Mutations in an antibody Fv against Brenneria FlhE

A tyrosine marks the site studied here on FlhE, a flagellar protein from Brenneria. It sits on a strand, offering a broad aromatic ring and a hydroxyl that can form hydrogen bonds.

Target: MRKRFSGLDQYLHLPREVMALFLLFPVCGVQAEERSGSWSDEGKQWVLNQRGRPAVSPLFSVSEKLPQSARVTTVYWQYKLTRKALPSGLKVMLCTTIRCMDLRGGKGISQAFTGDWAGHDFYFSFSLPGKGAIKPPIRVLDSQLIVNYQY

Starting Fv: VH: QVQLVQSGAEVKKPGASVKVSCKASGYTFTDYAIHWVRQAPGQGLEWMGRIDLEDDDIKYAPRLQDRVTMTRDTSTSTVYMELSSLRSEDTAVYYCARDYFDLFYLPGDFEYWGQGTTVTVSS VL: DVVMTQSPLSLPVTLGQPASISCKSSQSLLLIKGKYLLNWFQQRPGQSPRRLIYKASNRDSGVPDRFSGSGSGTDFTLKISRVEAEDVGVYYCMQNNYETVTFGQGTRLEIK

Backbone model:
Amino acid sequence: MRKRFSGLDQYLHLPREVMALFLLFPVCGVQAEERSGSWSDEGKQWVLNQRGRPAVSPLFSVSEKLPQSARVTTVYWQYKLTRKALPSGLKVMLCTTIRCMDLRGGKGISQAFTGDWAGHDFYFSFSLPGKGAIKPPIRVLDSQLIVNYQY
Amino acid sequence: QVQLVQSGAEVKKPGASVKVSCKASGYTFTDYAIHWVRQAPGQGLEWMGRIDLEDDDIKYAPRLQDRVTMTRDTSTSTVYMELSSLRSEDTAVYYCARDYFDLFYLPGDFEYWGQGTTVTVSS
Amino acid sequence: DVVMTQSPLSLPVTLGQPASISCKSSQSLLLIKGKYLLNWFQQRPGQSPRRLIYKASNRDSGVPDRFSGSGSGTDFTLKISRVEAEDVGVYYCMQNNYETVTFGQGTRLEIK
Repeated sequence: MRKRFSGLDQYLHLPREVMALFLLFPVCGVQAEERSGSWSDEGKQWVLNQRGRPAVSPLFSVSEKLPQSARVTTVYWQYKLTRKALPSGLKVMLCTTIRCMDLRGGKGISQAFTGDWAGHDFYFSFSLPGKGAIKPPIRVLDSQLIVNYQY
Repeated sequence: QVQLVQSGAEVKKPGASVKVSCKASGYTFTDYAIHWVRQAPGQGLEWMGRIDLEDDDIKYAPRLQDRVTMTRDTSTSTVYMELSSLRSEDTAVYYCARDYFDLFYLPGDFEYWGQGTTVTVSS
Repeated sequence: DVVMTQSPLSLPVTLGQPASISCKSSQSLLLIKGKYLLNWFQQRPGQSPRRLIYKASNRDSGVPDRFSGSGSGTDFTLKISRVEAEDVGVYYCMQNNYETVTFGQGTRLEIK
């Protein structure tokens, strides 16, 4: 079976005291049977046209059911607006049902969801303070999400 | 032709500040990010931070964030890096480099570098 | 923060022989399957760094085909199949996840 923790097997000739030390010392580096994966979703568009009300994206979802043991490691996110200059006071969040994180800029990497179930749906929330219509409306284009996980 | 042309060498005393410029040409200035990297004599490369000119997002290396400021002048396609409270260990060659980060494959990561600016900090 | 560790730090090589440089990151550099946020640079004496390899395995235009990059996850390798005199210099791996950029310590390649 090649799926086993192979590094430890190679040290079976060591005394028990040394074996226990190896198990304690290299805990982070000895998970040889860990499996990893990723899913992505893209192409969602939505419009921010009103101050004082969040504009929430369509859901970004995995296409196949993931086991509950699949846990997020990193999330890459990107969106583009029809305007290059971001409006003053624009608040952007990336969310699941469990948590939101504030985003800075139009793209990045996050570890804020590390350890969460990787099968959660994600969405963006955009808001501008104040009241009234936004002229012209701000369109969100080229949205993309990559969710990396381990199990 | 993409070029990044930096300002000339500087000699400074401890406690002073230095401001190095990086002038971009041959591409659309506001579509990319500019990073700053320094190299002390005989040492490796150290990242200082970057300014993303597309959305005005700035990130500084945590070790330097209290002393470094990055700014831009779009009308001259120029990025500036200012390092304050200079010490002798800040003696280095300072480079700017262009970046284009994308979730899909694009060959933009630090493809183009400036020629370097030598900053000497001596008492 | 992401730590990049290169080995060896000094690499004397006989002309025409292969060379191999290891780079290990403290965190996975996976962007998506088959794509990693790892770059390789060459710095010849007195020059700015030059990119050789981007996204772990893609050779830049004008880089000789004797240079190749490989690896995945946290472990990456730059190979030179036959070292030439012009290859003398310092080689750096670099991760760029857009939040931070980290270089390895550098590997000084020397002839002999």

All structures and binding effects here come from computation, not measurement. Numbering is sequential along each chain. Binder residues carry the label VH or VL, and unlabelled residues, such as that tyrosine, Y76, are the target's. The starting Fv has no reliably predicted position on FlhE.

Trial 1. The predicted effect of VH L53P with VL L30P on binding is detrimental. Prolines restrict the backbone in CDR-H2 and CDR-L1, but neither design docks convincingly, so no contacts explain the result. The start is kept.

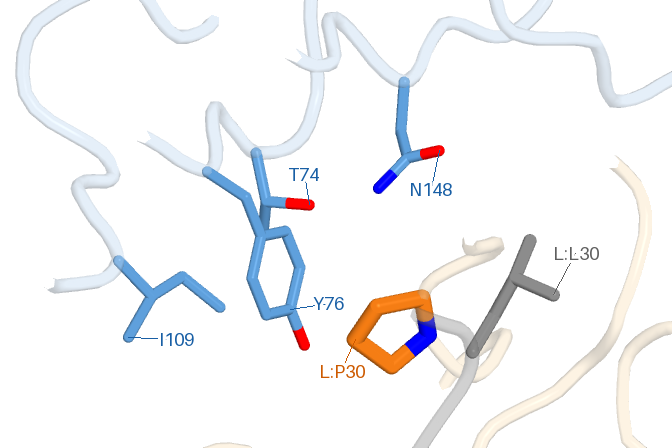
VL L30P near target T74, Y76, I109 and N148, with the old side chain gray, the new one orange and target residues blue. Throughout, dashed lines are the polar contacts of just the one model drawn; the text goes by what most predictions agree on, which may be fewer bonds.

Trial 2. With VH D102Y and VH L103T, engagement with the target is expected to fade relative to the start. CDR-H3 trades an acid for a ring and a leucine for a small polar side chain. Placement stays uncertain, and both mutations are dropped.

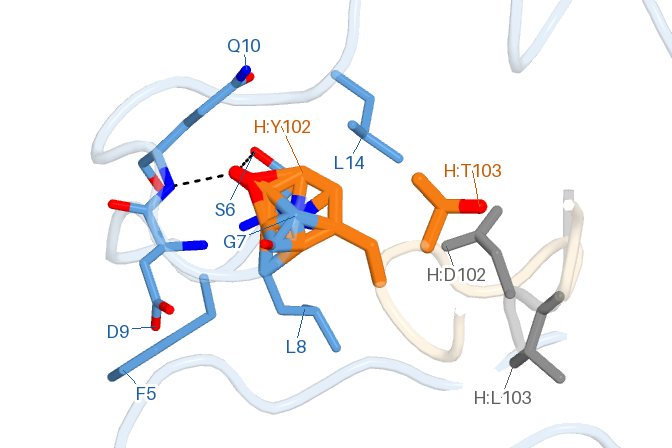
VH D102Y and VH L103T near target F5 to Q10, with the old binder laid onto the new pose.

Trial 3. Versus the start, VH L103Q with VH F104Q is predicted to bind worse. Two hydrophobic CDR-H3 side chains become amides, perhaps leaving less surface to bury, though there is no dependable pose to check. The start stays.

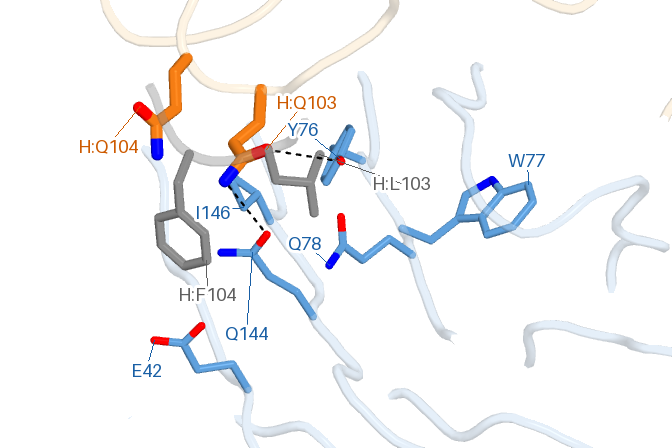
VH L103Q and VH F104Q near target E42, Y76, W77, Q78, Q144 and I146.

Trial 4. The computed effect of VL N97W on binding is unfavorable. A bulky indole replaces a small amide in CDR-L3 without settling the Fv on a site. The cause is unclear, and the mutation is dropped.

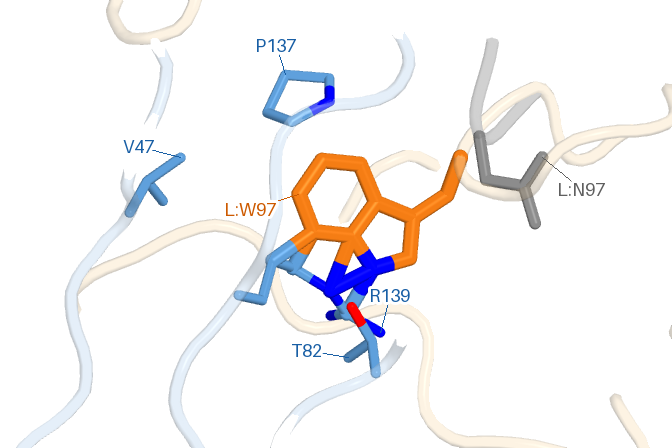
VL N97W near target V47, T82, P137 and R139, with the old binder laid onto the new pose.

Trial 5. With VH F104R and VL Y98Q, predicted engagement intensifies greatly over the start. A well-defined pose appears, in which VH R104 in CDR-H3 forms a salt bridge with D142 and lies against Q144, while VL Q98 in CDR-L3 rests on K107. The charge pair plausibly anchors the loop as phenylalanine cannot, but neither mutation is tested alone. This becomes the best design so far.

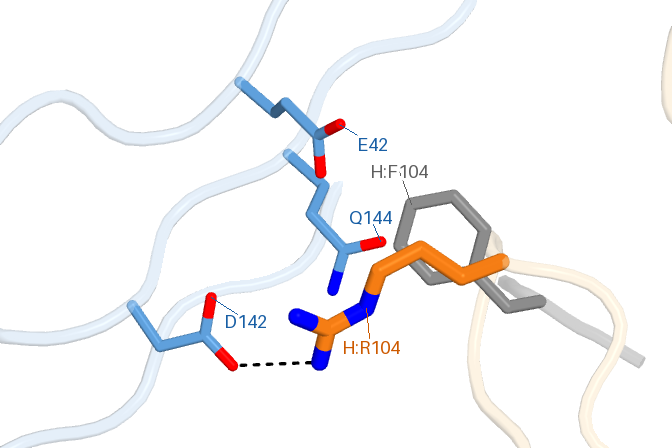
VH F104R with target E42, D142 and Q144.

Trial 6. Versus the best design so far, VL N97S binds worse in the model. The asparagine rests against I109, whereas the serine makes a backbone hydrogen bond to Y76. The pose shifts, bringing VH F101 onto I109 and VL L30 onto G37 and S38. Meanwhile VH E54 loses its salt bridge with K80, VH D55 its hydrogen bond to the G106 backbone, and VH D57 its contact with G105. These CDR-H2 losses probably outweigh the gains, and VL N97 stays.

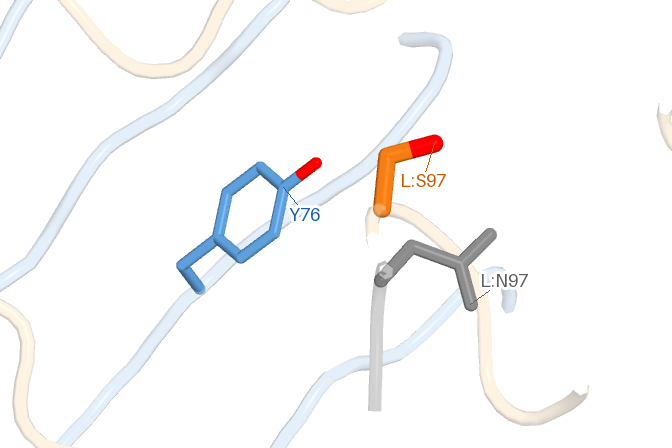
VL N97S with target Y76, the old binder laid onto the new pose.

Trial 7. The predicted effect of VL I32Y on binding is favorable. Isoleucine at this CDR-L1 position reaches only I146. Tyrosine keeps that contact and extends over S38, W39 and S40, and VL K33 now meets S38 too. The longer, flat side chain appears to bridge two strands. The mutation is carried forward.

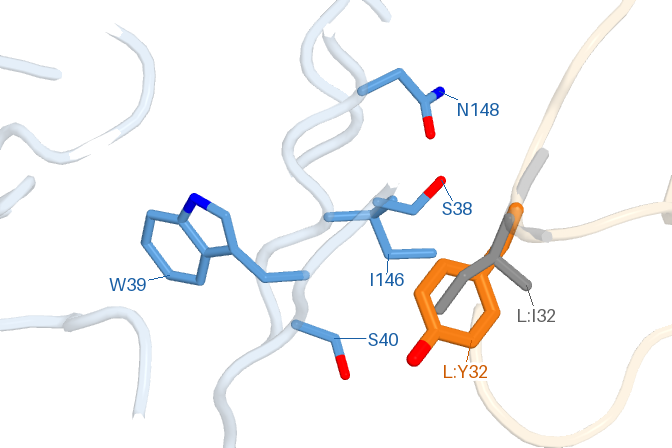
VL I32Y with target S38, W39, S40, I146 and N148.

Trial 8. With VH D55Y and VL Q98Y, engagement is expected to intensify. In CDR-H2, the aspartate's hydrogen bond to the G106 backbone gives way to a tyrosine that bonds to the L81 backbone and lies against loop residues K84, A85, L86 and G106. VL Y98, the starting residue again, adds G108 to the K107 contact. VH F101 gains Y76 and moves its backbone hydrogen bond from Q78 to K107. Either new ring may help by covering more surface, and both are carried forward.

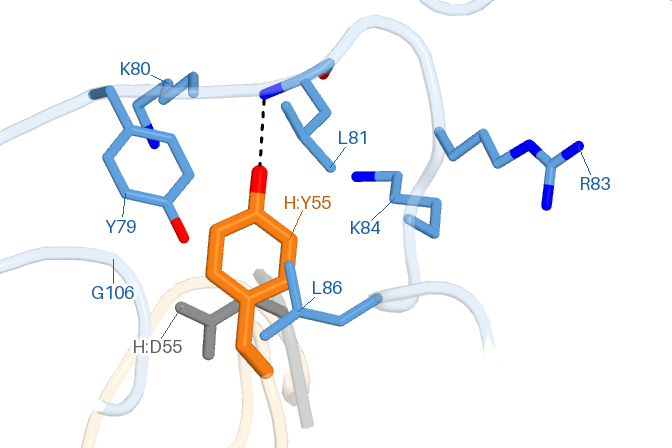
VH D55Y with target Y79, K80, L81, R83, K84, L86 and G106.

Trial 9. Versus the best design so far, VH F101W with VH L103I is predicted to bind about equally well. Tryptophan keeps the phenylalanine's contacts with Y76 and K107. Isoleucine, like leucine, sits among Y76, W77, Q78, Q144 and I146, and both positions keep their backbone hydrogen bonds. New bonds from VH D102 to Q78 and from the VL L30 backbone to Y76 bring no evident advantage. Neither mutation is kept.

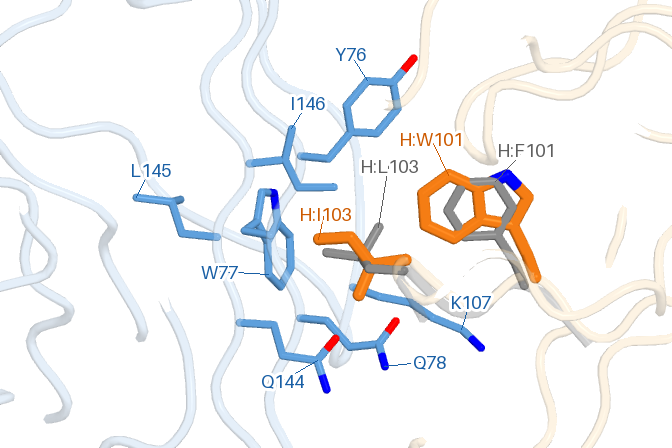
VH F101W and VH L103I with target Y76, W77, Q78, K107, Q144 and I146.

Trial 10. The computed effect of VH D52H with VL L31S on binding is strongly detrimental. Beforehand, VH D52 only grazes K107, while VL L31 lies against Y76 and I146 and makes a backbone hydrogen bond to N148. The variant can no longer be placed reliably. Losing the leucine's hydrophobic contact is a plausible cause, though the CDR-H2 histidine may share the blame. Both are dropped.

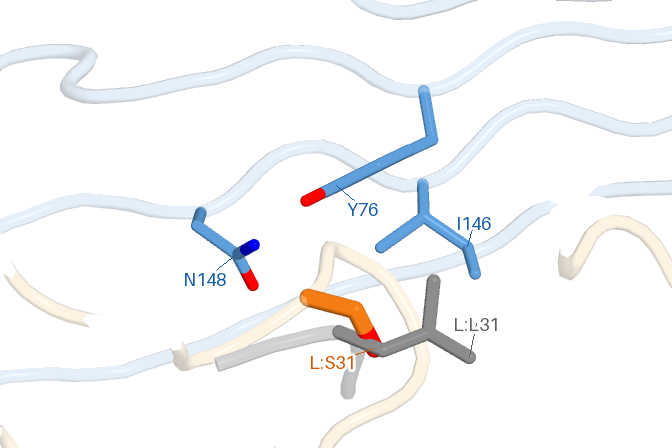
VL L31S with target Y76, I146 and N148, the variant laid onto the earlier design's pose.

Trial 11. With VL L31F and VL Y32I, predicted engagement fades sharply. Phenylalanine keeps the leucine's contacts, but isoleucine holds only I146, giving up S38, W39 and S40, including a hydrogen bond that the tyrosine by now makes to S40. VL K33 leaves S38 and VL Y98 leaves G108. New hydrogen bonds from VH D102 to Q78 and from the VH R104 backbone to Q144 do not compensate. Trial 7 points to the missing tyrosine as at least part of the cause. Neither mutation is kept.

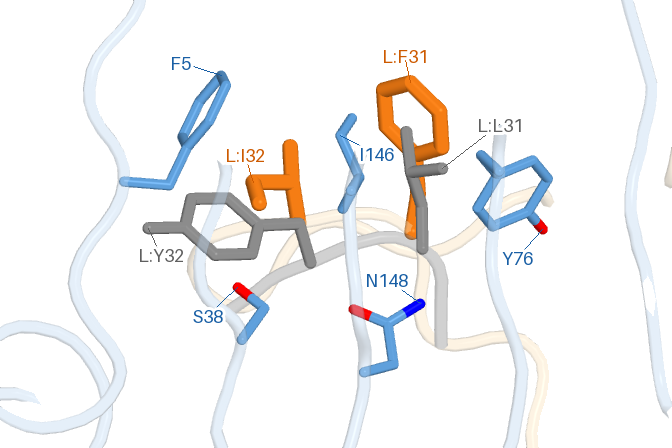
VL L31F and VL Y32I with target S38, Y76, I146 and N148, the old binder laid onto the new pose.

Trial 12. Versus the best design so far, VH T30I with VH D102G binds far worse in the model. In CDR-H1, the threonine brushes K84 and the isoleucine finds no steady partner. In CDR-H3, a faint contact with Q78 becomes an equally faint one with Y76. Yet the pose moves: VH F101 gains I109, while VH Y55 loses A85, VH L103 loses W77 and VL L31 loses I146. The harm seems indirect, and the pair is dropped.

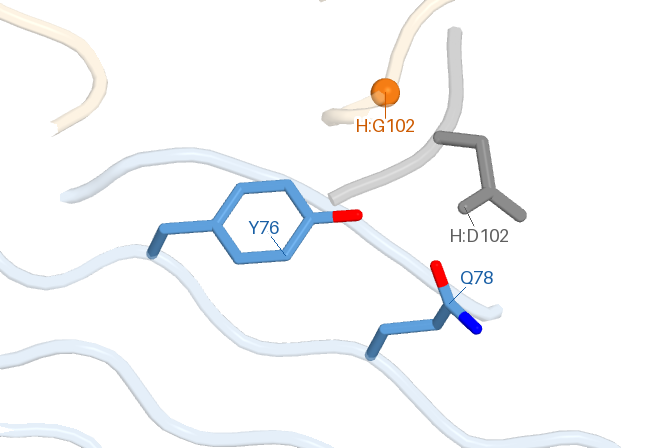
VH D102G with target Y76 and Q78.

Trial 13. The predicted effect of VH F101Y with VL Y32S on binding is highly unfavorable. VH Y101 only skims Q78 and K107, losing the phenylalanine's Y76 contact and backbone bond to K107. VL S32 retains just I146, VL K33 leaves S38, and VH Y55 leaves K84 and A85. Serine is probably too short to span the strands, and the added hydroxyl on VH Y101 may also fit poorly. Both are dropped.

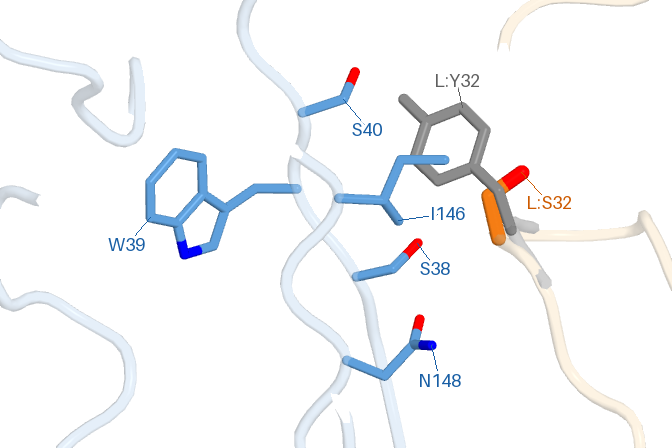
VL Y32S with target S38, W39, S40, I146 and N148.

Trial 14. With VH D102G alone, engagement is expected to fade. Again a light touch on Q78 passes to Y76, and VH F101 gains I109. VH L103 loses W77 and its backbone bond to Q78, and VH Y55 loses K84. Glycine's flexibility may loosen the loop that presents the leucine. The drop is smaller than in trial 12, suggesting that VH T30I adds harm there. VH D102 stays.

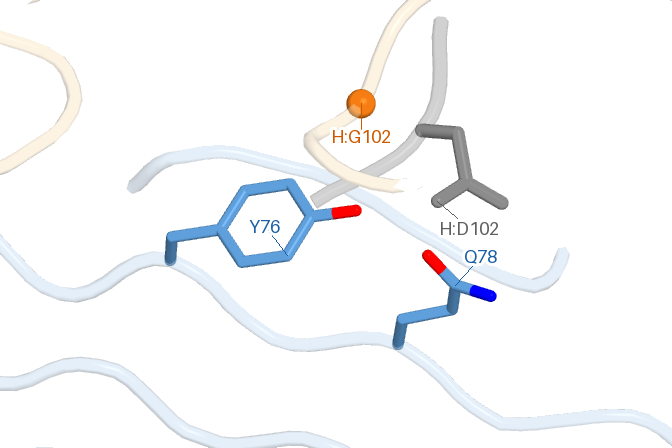
VH D102G as a single mutation, with target Y76 and Q78.

Trial 15. Versus the best design so far, VH L103M is predicted to bind worse. Methionine still meets Y76, Q78, Q144 and I146, but loses W77 and the backbone bond to Q78. The pose shifts, and VL L30 gains a backbone bond to Y76. Since isoleucine keeps the leucine's contacts in trial 9, this patch seems to prefer a branched hydrophobic side chain. VH L103 stays.

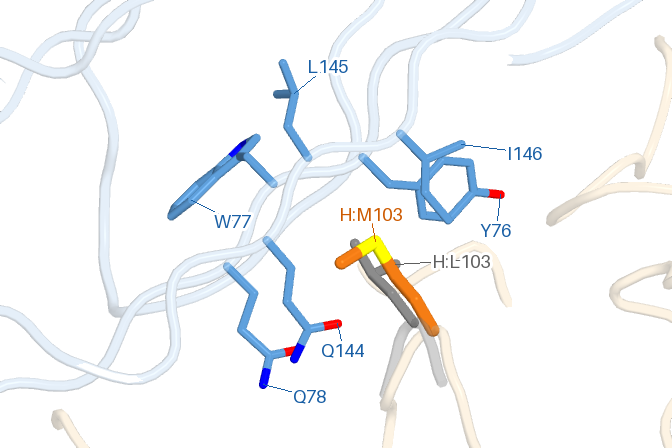
VH L103M with target Y76, W77, Q78, Q144 and I146, the old binder laid onto the new pose.

The best design overall is that of trial 8, which differs from the start by VH D55Y, VH F104R and VL I32Y. It is predicted to bind far better, with a confidently modelled interface.

Final Fv: VH: QVQLVQSGAEVKKPGASVKVSCKASGYTFTDYAIHWVRQAPGQGLEWMGRIDLEYDDIKYAPRLQDRVTMTRDTSTSTVYMELSSLRSEDTAVYYCARDYFDLRYLPGDFEYWGQGTTVTVSS VL: DVVMTQSPLSLPVTLGQPASISCKSSQSLLLYKGKYLLNWFQQRPGQSPRRLIYKASNRDSGVPDRFSGSGSGTDFTLKISRVEAEDVGVYYCMQNNYETVTFGQGTRLEIK

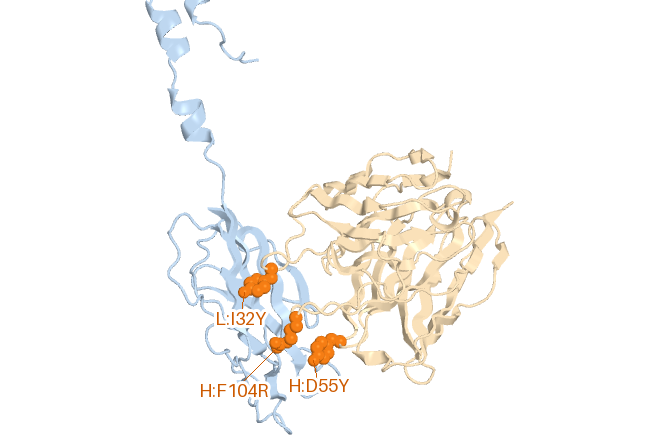
The whole final complex, target pale blue and binder pale orange, with side chains that differ from the start as orange spheres.

The predictions favor a binder that covers the strand surface around Y76 and I146 with hydrophobic side chains: leucine or isoleucine at VH 103, phenylalanine or tryptophan at VH 101, and leucine at VL 31. Around this center they favor tyrosines, with VL Y32 reaching S38 to S40, VH Y55 against the K84 to L86 loop, and VL Y98 on K107 and G108. Of these three, only VL Y32 is tested alone.

Complementary charges complete the modelled interface. VH R104 pairs with an acid, D142 at first and E42 in the final design, while VH E54 pairs with K80 and VH D57 with the target's own R104.

The predictions disfavor glycine at VH 102, methionine at VH 103, serine or tryptophan in place of VL N97, and smaller side chains at VL 32. Polar residues at VH 103 or VL 31, tyrosine at VH 101 and prolines at VH 53 and VL 30 also look best avoided, though that evidence comes only from paired mutations.